# Side-chain swaps in an antibody Fv modelled against an actinomycete thioesterase

The surface covered by the binder was largely helical, with neighbouring loops and a little strand. It mixed acidic side chains with glutamines, histidines, a tyrosine and small hydrophobic patches. It belonged to a thioesterase from Actinomycetes, whose sequence here may represent only one domain.

Target sequence: MSETTQIKRARRQRPTLPTLAELDELGAVVTMPAPPEWEDLNGHVNVTHHYGFHFKILHKSFQNLGIDGDYINQHQLSTFTVEQHLSFNSEVLIGQEVSGHFRLLDRNSKLLHGICFMANRETGQIASVIEFIEAHVDLKTRRTAGWHPDLAEIVDGVLTKHRQLSWEAPLSGSMGLH

Starting antibody Fv: VH: QVQLVQSGAEVKKPGASVKVSCKASGYTLTDDSMSWVRQAPGQGLEWMGVIFKGGYPKYAQKLQGRVTMTTDTSTSTAYMELRSLRSDDTAVYYCARQRSFSMAVWGQGTTVTVSS VL: DIQMTQSPSSLSASVGDRVTITCRASEDVYNFFSWYQQKPGKAPKLLIYAASKLETGVPSRFSGSGSGTDFTLTISSLQPEDFATYYCQQVYRPYTFGQGTKLEIK

Predicted starting complex, target first:
């Protein structure tokens, strides 16, 4: 009796999460203990604060690339989120140390594709992951705009470094740039 | 109060190198990019290059291969080294802190004289 | 490189005059553009950033206008301390200064 070939669901295979050692090749953009105000009714960090922590990672990372308050205020150029995929993989308890990590995946003339990790330093597990697409936007027209050439060059330098990592980013399979 | 204080005047012979320092106070050196600008006697301003706050340098094309810009965060000091000096490298050399590309704070200048 | 052409190269004016200096870029630099003042023996001083924004501590008689390729620095009522050389700069690709405009007392 032969086994029937099963058609996989449209959903792609679950990606392998990096280890803390692999994440540390990126370095951390933020590290902090989970503060008491993040607690849900179960004594765990609430899912909205996972999201808030990922926003902190993204904000700090964009500042490091040069998209900061001065850039936005002086030139009326910023980024808008186009798409995100958030997955939750393990819990964080109040007081546990978490670190945030940022990996660029791709860019084109107006869009940035990346992935952020919230790691639990106490347990060694990846608590949550956001894959994202951000658009570079002219705030006066509220339409996409091309990168300043220096920003594009900086982003390409970071991409080169991140593409040399030995581990594959745990992609959702649902987004990318064309 | 943000300040940039540069090293003192230098006299060099053709073929030598010079390394000008720029010590920052009143801010964290790596929070902003640092440009270097020079001015030959009686001439206008010439942009030489920048070291971006992430440590990535970009040099003016005409100086590519002769210039190196670095930072030392432990001493809050930026450096510009110009090699294979020629007489037309005689100038005042400035460091300038960038805020989103504008050069908001300038050092006092370092005179470099190249003569035989 | 983007060339920046200032006009005029030099200018004589009297205290109280309205002074206009122009700068033209060879390519679109949007508002990635600044004006500087330099007095003899001194480092340049930022006056205007992002084409039209006044740097902190710069007198309100200074104003900047324009975007893209054509930019103007205006001094509405010239003061004795305004006699200096003025430089424009684009900071879009890569950075270049104009040749300077020397403003002298008439």
């Amino acid at each position: 009796m032969s086994e029937t070939t099963q058609i996989k669901r449209a959903r792609r295979q679950r990606p392998t999460l990096p280890t803390l050692a692999e994440l540390d090749e990126l370095g951390a953009v933020v590290t902090m203990p989970a503060p008491p105000e993040w607690e849900d009714l179960n004594g765990h960090v609430n899912v909205t604060h996972h999201y808030g922590f990922h926003f902190k990672i993204l904000h700090k990372s964009f500042q490091n690339l040069g998209i900061d308050g001065d850039y936005i205020n002086q030139h009326q150029l910023s980024t808008f989120t186009v798409e995100q995929h958030l997955s939750f993989n393990s819990e964080v308890l109040i007081g546990q140390e978490v670190s945030g990590h940022f990996r660029l995946l791709d860019r084109n003339s107006k869009l940035l594709h990346g992935i952020c990790f919230m790691a639990n330093r106490e347990t060694g597990q990846i608590a949550s992951v956001i894959e994202f697409i951000e658009a570079h936007v002219d705030l006066k027209t509220r339409r996409t705009a091309g990168w300043h050439p220096d920003l594009a060059e900086i982003v390409d330098g970071v991409l080169t470094k991140h593409r040399q990592l030995s581990w594959e980013a745990p992609l959702s399979g649902s987004m990318g740039l064309h | 109060q943000v300040q940039l204080v540069q090293s003192g005047a230098e006299v060099k012979k053709p073929g030598a190198s010079v390394k000008v320092s720029c010590k920052a106070s009143g801010y964290t050196l790596t929070d902003d990019s640092m440009s270097w600008v020079r001015q030959a006697p009686g001439q206008g301003l010439e942009w030489m290059g920048v070291i971006f706050k992430g440590g990535y340098p970009k040099y003016a094309q005409k100086l590519q291969g002769r210039v190196t810009m670095t930072t030392d965060t432990s001493t809050s000091t930026a450096y510009m080294e110009l090699r294979s000096l020629r007489s037309d490298d005689t100038a005042v050399y400035y460091c300038a802190r960038q805020r989103s590309f504008s050069m908001a704070v300038w050092g006092q200048g370092t005179t470099v004289t190249v003569s035989s | 490189d983007i060339q920046m052409t200032q006009s005029p190269s030099s200018l004589s004016a009297s205290v109280g005059d309205r002074v206009t200096i122009t700068c033209r870029a060879s390519e679109d630099v949007y508002n990635f553009f600044s004006w500087y003042q330099q007095k003899p023996g001194k480092a340049p001083k930022l006056l205007i950033y992002a084409a039209s924004k006044l740097e902190t501590g710069v007198p309100s008689r200074f104003s900047g206008s324009g975007s893209g390729t054509d930019f103007t620095l205006t001094i509405s009522s010239l003061q004795p301390e305004d006699f200096a050389t003025y430089y424009c700069q684009q900071v879009y690709r890569p950075y270049t200064f104009g040749q300077g405009t020397k403003l002298e007392i008439k």

All structures were predictions, and every outcome came from interface scores computed on them rather than from measurement. The prefixes H: and L: mark the binder's heavy and light chains, while unprefixed residues belong to the target. Numbering runs sequentially along each chain, not by an antibody scheme. Each round applied a script-chosen swap to the best design so far and was judged against that design.

## Round 1: L:p.Arg93Met

L:p.Arg93Met, in CDR-L3, was predicted to destabilize the complex and was discarded. The arginine had only grazed Pro149, whereas methionine packed against it, so the contacts alone did not explain the decline. Losing a positive charge near an acidic surface may have cost more than the packing repaid.

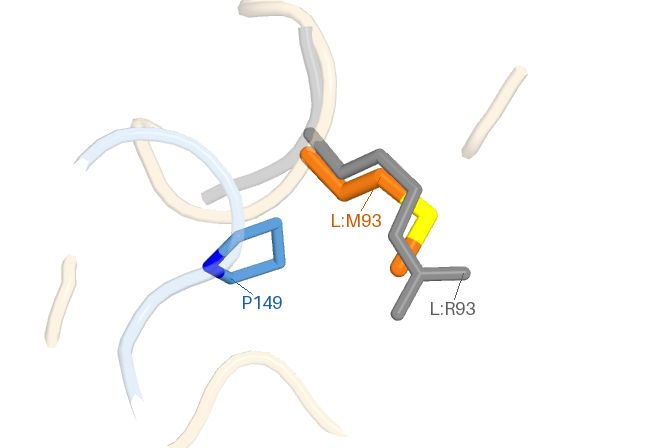
L:p.Arg93Met beside Pro149, with the old side chain in gray, the new one in orange and the target in blue. These views use one predicted model apiece and draw its polar contacts as dashes; only those that persist from model to model count as bonds in the text.

## Round 2: H:p.Lys53Tyr

In CDR-H2, H:p.Lys53Tyr was far inferior by the score and was rejected. The lysine had hydrogen-bonded to the backbone of Gln63 and formed a salt bridge with Asp68. With tyrosine, the complex could not be modelled confidently. A rigid, neutral ring was presumably a poor substitute for a flexible chain with a charged tip.

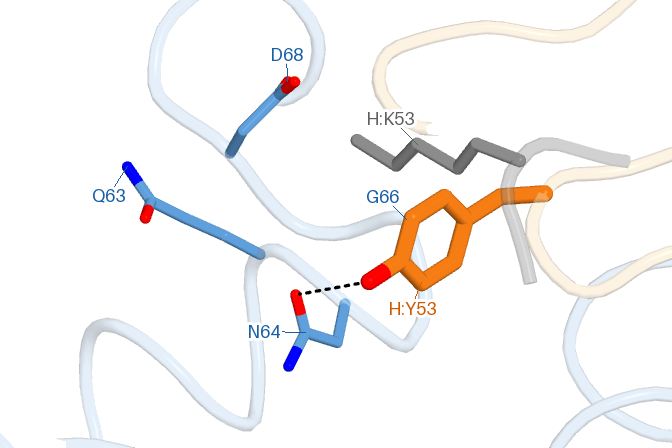
H:p.Lys53Tyr with Gln63, Asn64, Gly66 and Asp68.

## Round 3: H:p.Lys53Leu

H:p.Lys53Leu was predicted to destabilize the complex severely, and the starting design remained in place. No reliable binding arrangement emerged. Leucine could supply neither the hydrogen bond to Gln63 nor the charge opposite Asp68. Since aliphatic and aromatic replacements had both fared badly, the likeliest cause was loss of the lysine's amino group.

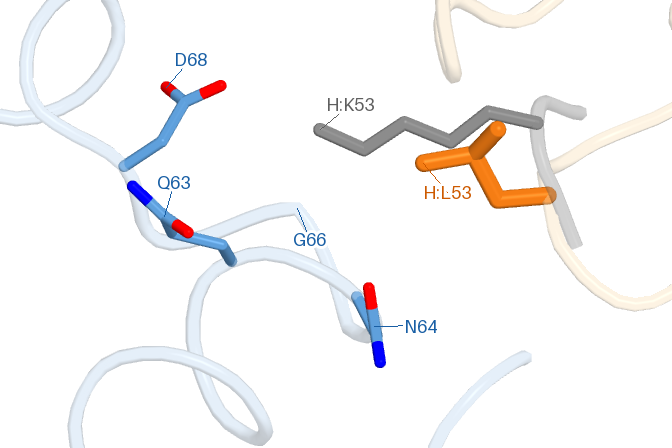
H:p.Lys53Leu near Gln63, Asn64, Gly66 and Asp68.

## Round 4: H:p.Arg99Lys

The CDR-H3 swap H:p.Arg99Lys was predicted to stabilize the complex and gave a new best design so far. Arginine had lain at the fringe of Asp70 and Gln74. Lysine packed against Asp70, formed a salt bridge with it and made a backbone hydrogen bond to Gln74. Elsewhere, H:Ser102 gained a hydrogen bond to Gln74, while H:Lys58 stopped packing against Glu153. The charge was unchanged, so the benefit probably came from how the smaller tip fitted against the acid.

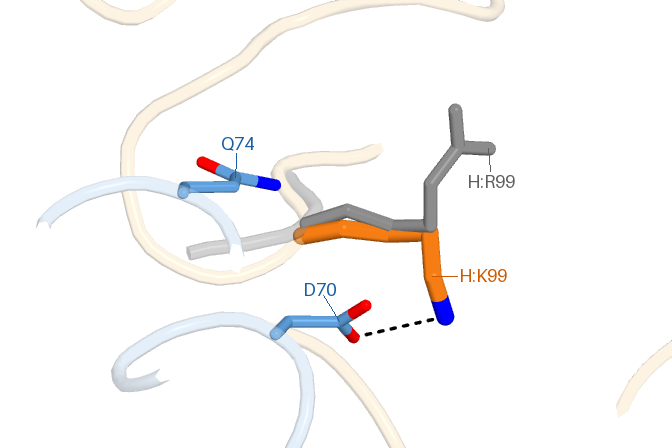
H:p.Arg99Lys with Asp70 and Gln74.

## Round 5: L:p.Asn31Asp

L:p.Asn31Asp, in CDR-L1, proved superior by the score and was carried forward with H:Lys99. The asparagine had hydrogen-bonded to His75, and aspartate kept that bond while also packing against the histidine. The side chains are nearly identical in shape, but a carboxylate is a stronger hydrogen-bond acceptor, which may have suited the imidazole ring.

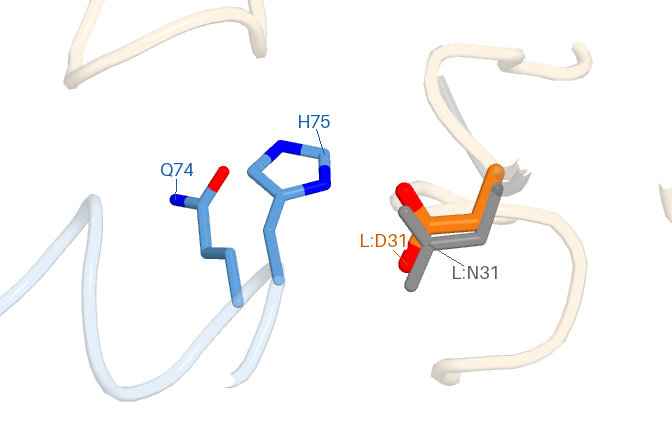
L:p.Asn31Asp beside Gln74 and His75.

## Round 6: L:p.Tyr30Ser

The score was essentially unmoved by L:p.Tyr30Ser, which was not adopted. Neither tyrosine nor serine held a persistent contact with the target from this CDR-L1 position, consistent with the large ring being dispensable.

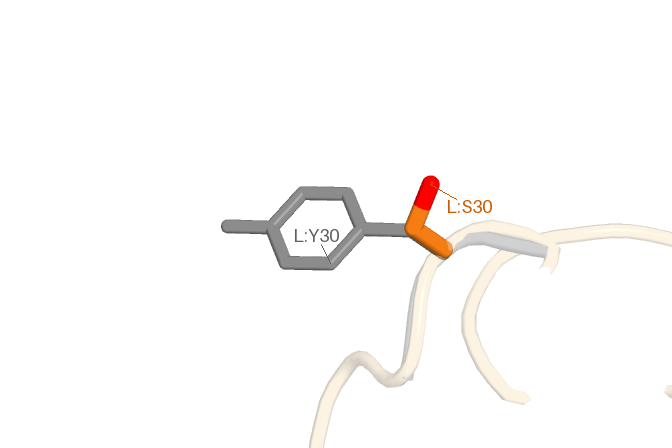
L:p.Tyr30Ser, with no target residue near enough to be drawn.

## Round 7: L:p.Phe32Tyr

A large destabilization was predicted for L:p.Phe32Tyr, also in CDR-L1, so phenylalanine stayed. Its ring had packed against His75, Leu77 and His148, whereas the tyrosine variant could not be placed on the target with confidence. The only chemical difference was a hydroxyl group, which may have lacked room or a hydrogen-bonding partner among those residues.

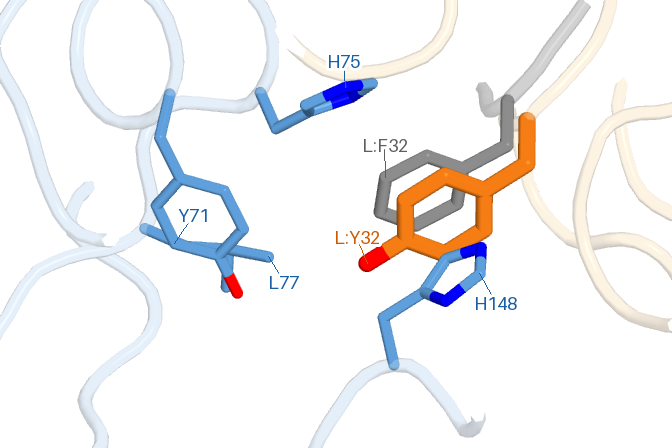
L:p.Phe32Tyr among Tyr71, His75, Leu77 and His148.

## Round 8: H:p.Ser100Gly

H:p.Ser100Gly left the predicted stability about the same and was not retained. The CDR-H3 serine had packed against Asp70 and Tyr71, while glycine merely brushed Asp70 and Gln74. Neighbouring H:Phe101 gained a backbone hydrogen bond to Gln74, which perhaps offset the lost packing.

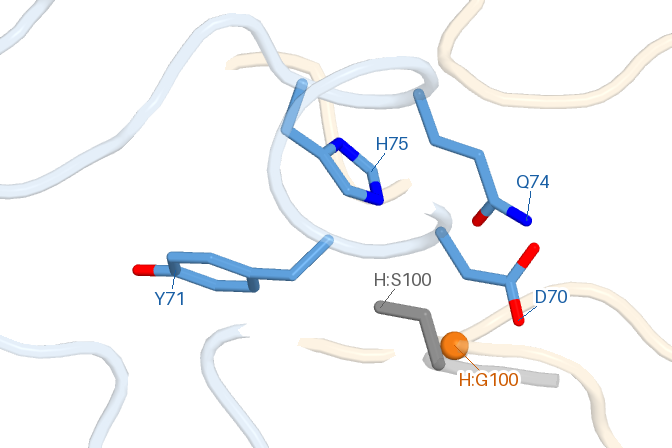
H:p.Ser100Gly with Asp70, Tyr71, Gln74 and His75.

## Round 9: L:p.Val91Gln

By the score, L:p.Val91Gln was roughly level with the best design so far and did not replace it. Both residues hydrogen-bonded to His148 through the CDR-L3 backbone, a contact that needed no particular side chain. Elsewhere, the backbone hydrogen bonds from H:Lys99 to Gln74 and from L:Tyr92 to His148 disappeared, as did the packing of H:Ser100 against Tyr71. H:Asp32 also came close to the similarly charged Asp68. Why these changes carried no clear penalty was not apparent.

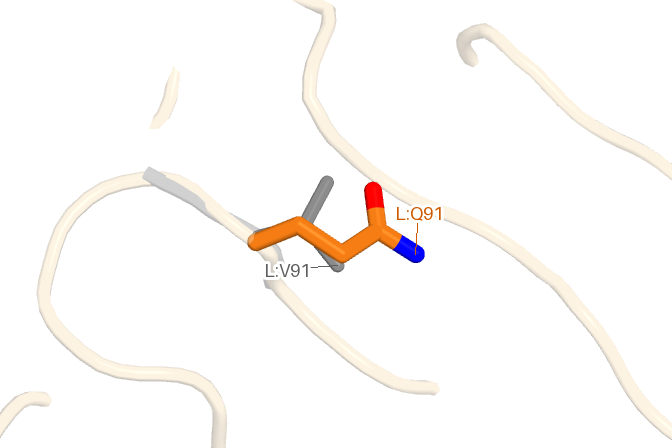
L:p.Val91Gln, with no target residue within drawing range.

## Round 10: H:p.Lys53Tyr

Repeated on the updated design, H:p.Lys53Tyr was again predicted to destabilize the complex greatly and was dropped. The lysine's links to the Gln63 backbone and Asp68 gave way to a model too uncertain to interpret. The swaps accepted in the meantime had apparently not made this lysine expendable.

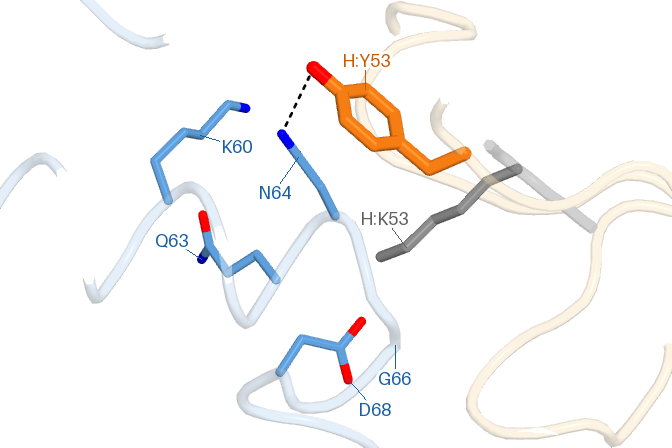
H:p.Lys53Tyr with the target's Lys60, Gln63, Asn64, Gly66 and Asp68.

## Round 11: L:p.Arg93Phe

L:p.Arg93Phe was markedly inferior by the score, and arginine was kept. Its faint contact with Pro149 could hardly explain why the variant yielded no dependable complex. Like methionine, phenylalanine removed a positive charge from the neighbourhood of Asp150 and Glu153, and its rigid bulk may have added to the penalty.

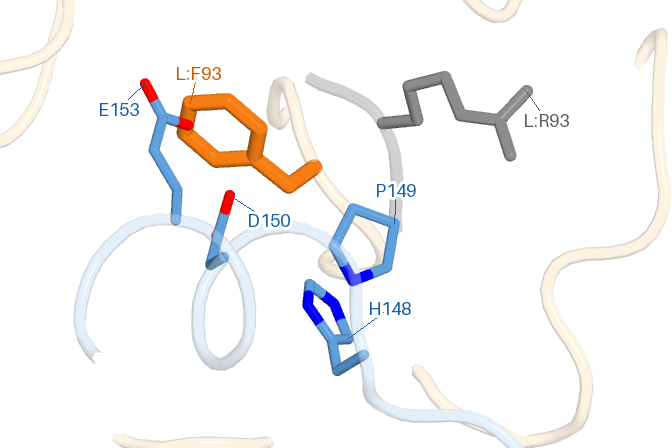
L:p.Arg93Phe laid onto the earlier design's pose, with His148, Pro149, Asp150 and Glu153.

## Round 12: H:p.Phe101Lys

The prediction for H:p.Phe101Lys was a sharp destabilization, and the swap was set aside. This CDR-H3 phenylalanine had packed against Tyr71, His148 and Asp150, bridging sequence-distant parts of the target. Lysine produced no trustworthy arrangement. Although an acid lay nearby, the site seemed to need a broad nonpolar ring more than a complementary charge.

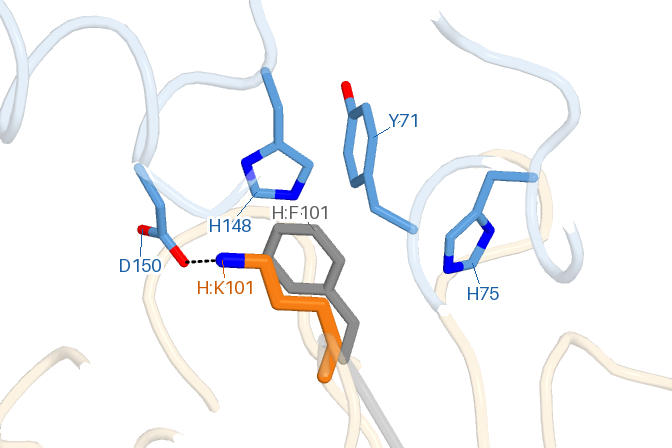
H:p.Phe101Lys among Tyr71, His75, His148 and Asp150.

## Round 13: L:p.Val91Thr

With L:p.Val91Thr the complex was predicted to be more stable, and this variant became the best design so far. The backbone hydrogen bond to His148 persisted. As with glutamine, H:Asp32 approached Asp68 and H:Lys99 lost its backbone hydrogen bond to Gln74, so the contacts did not account for the gain. Threonine did, however, preserve the H:Ser100 and L:Tyr92 contacts lost with glutamine. It may have maintained the loop's shape by adding polarity while retaining valine's compact branching.

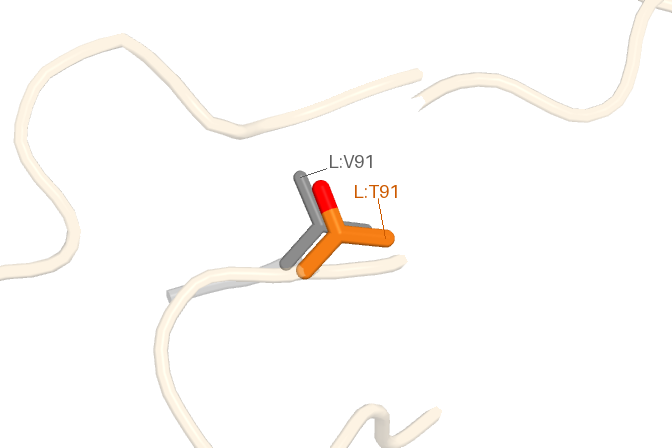
L:p.Val91Thr, with no target residue close enough to appear.

## Round 14: L:p.Tyr95Arg

L:p.Tyr95Arg, in CDR-L3, was inferior by the score and was not kept. The tyrosine's hydrogen bond to Asp150 became a salt bridge, and H:Phe101 gained packing against His75, but H:Tyr56 lost its packing against Ile154. Because H:Lys58 had already been paired with Asp150, another positive charge may have offered too little to repay the loss of the ring and of that packing.

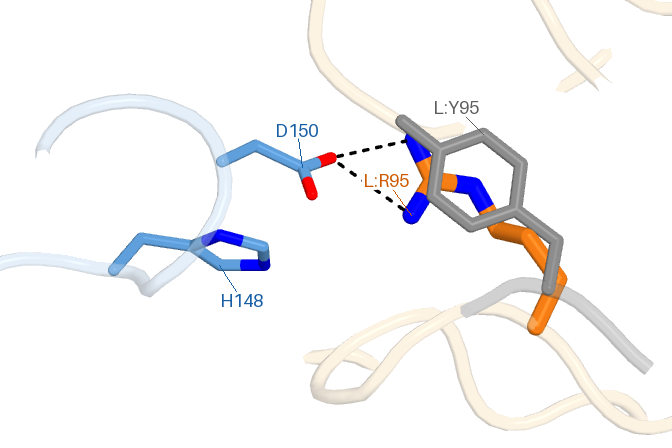
L:p.Tyr95Arg with His148 and Asp150.

## Round 15: H:p.Phe52Ile

The CDR-H2 swap H:p.Phe52Ile was predicted to destabilize the complex, leaving the best design so far unchanged. Both residues packed against Asp150 and Ile154, so the identity of the partners gave no explanation. The smaller, branched isoleucine may have covered them less fully than the flat ring.

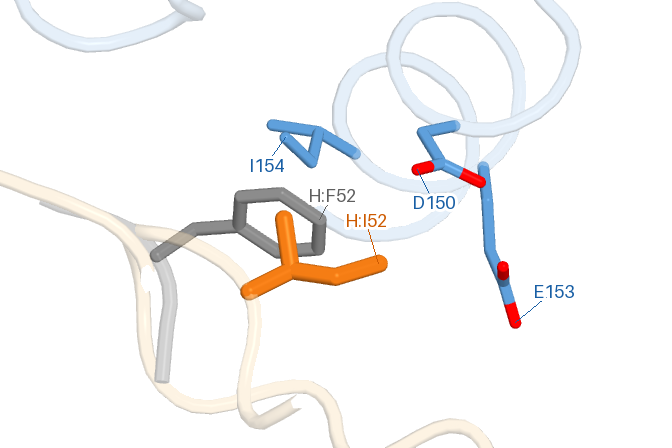
H:p.Phe52Ile beside Asp150, Glu153 and Ile154.

## The resulting design

The best design overall came from round 13 and combined H:p.Arg99Lys, L:p.Asn31Asp and L:p.Val91Thr. It was far superior to the starting Fv by the score, and its interface was predicted with confidence.

Final sequence: VH: QVQLVQSGAEVKKPGASVKVSCKASGYTLTDDSMSWVRQAPGQGLEWMGVIFKGGYPKYAQKLQGRVTMTTDTSTSTAYMELRSLRSDDTAVYYCARQKSFSMAVWGQGTTVTVSS VL: DIQMTQSPSSLSASVGDRVTITCRASEDVYDFFSWYQQKPGKAPKLLIYAASKLETGVPSRFSGSGSGTDFTLTISSLQPEDFATYYCQQTYRPYTFGQGTKLEIK

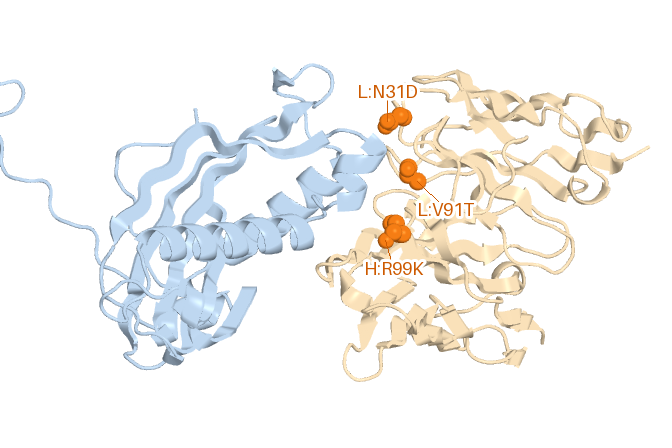
The whole final complex, with the target in pale blue, the binder in pale orange and the side chains that differ from the start as orange spheres.

## What the target wanted from a binder

The predictions favored lysines facing the target's acids: H:Lys53 at Asp68 and the Gln63 backbone, and H:Lys99 at Asp70. They also favored aromatic packing, with H:Phe101 against Tyr71, His148 and Asp150, L:Phe32 against His75 and His148, and H:Phe52 against Asp150 and Ile154. Among polar side chains, they preferred L:Asp31 at His75, L:Tyr95 at Asp150 and the compact L:Thr91, whose backbone met His148.

Other modelled contacts were never tested by a swap. H:Lys58 paired with Asp150 and Glu153, H:Tyr56 covered Ile154, and L:Tyr92 met His148 and Pro149, while L:Tyr49, L:Ala50 and L:Lys53 surrounded Gln74. The closeness of H:Asp32 to Asp68 and Asp70 remained a possible source of repulsion.

Smaller residues were tolerated at L:Tyr30 and H:Ser100, without benefit. The predictions argued against neutral replacements for H:Lys53 or L:Arg93, an added hydroxyl on L:Phe32, an aliphatic substitute for H:Phe52, and trading the ring of H:Phe101 or L:Tyr95 for a positive charge, even with an acid close by.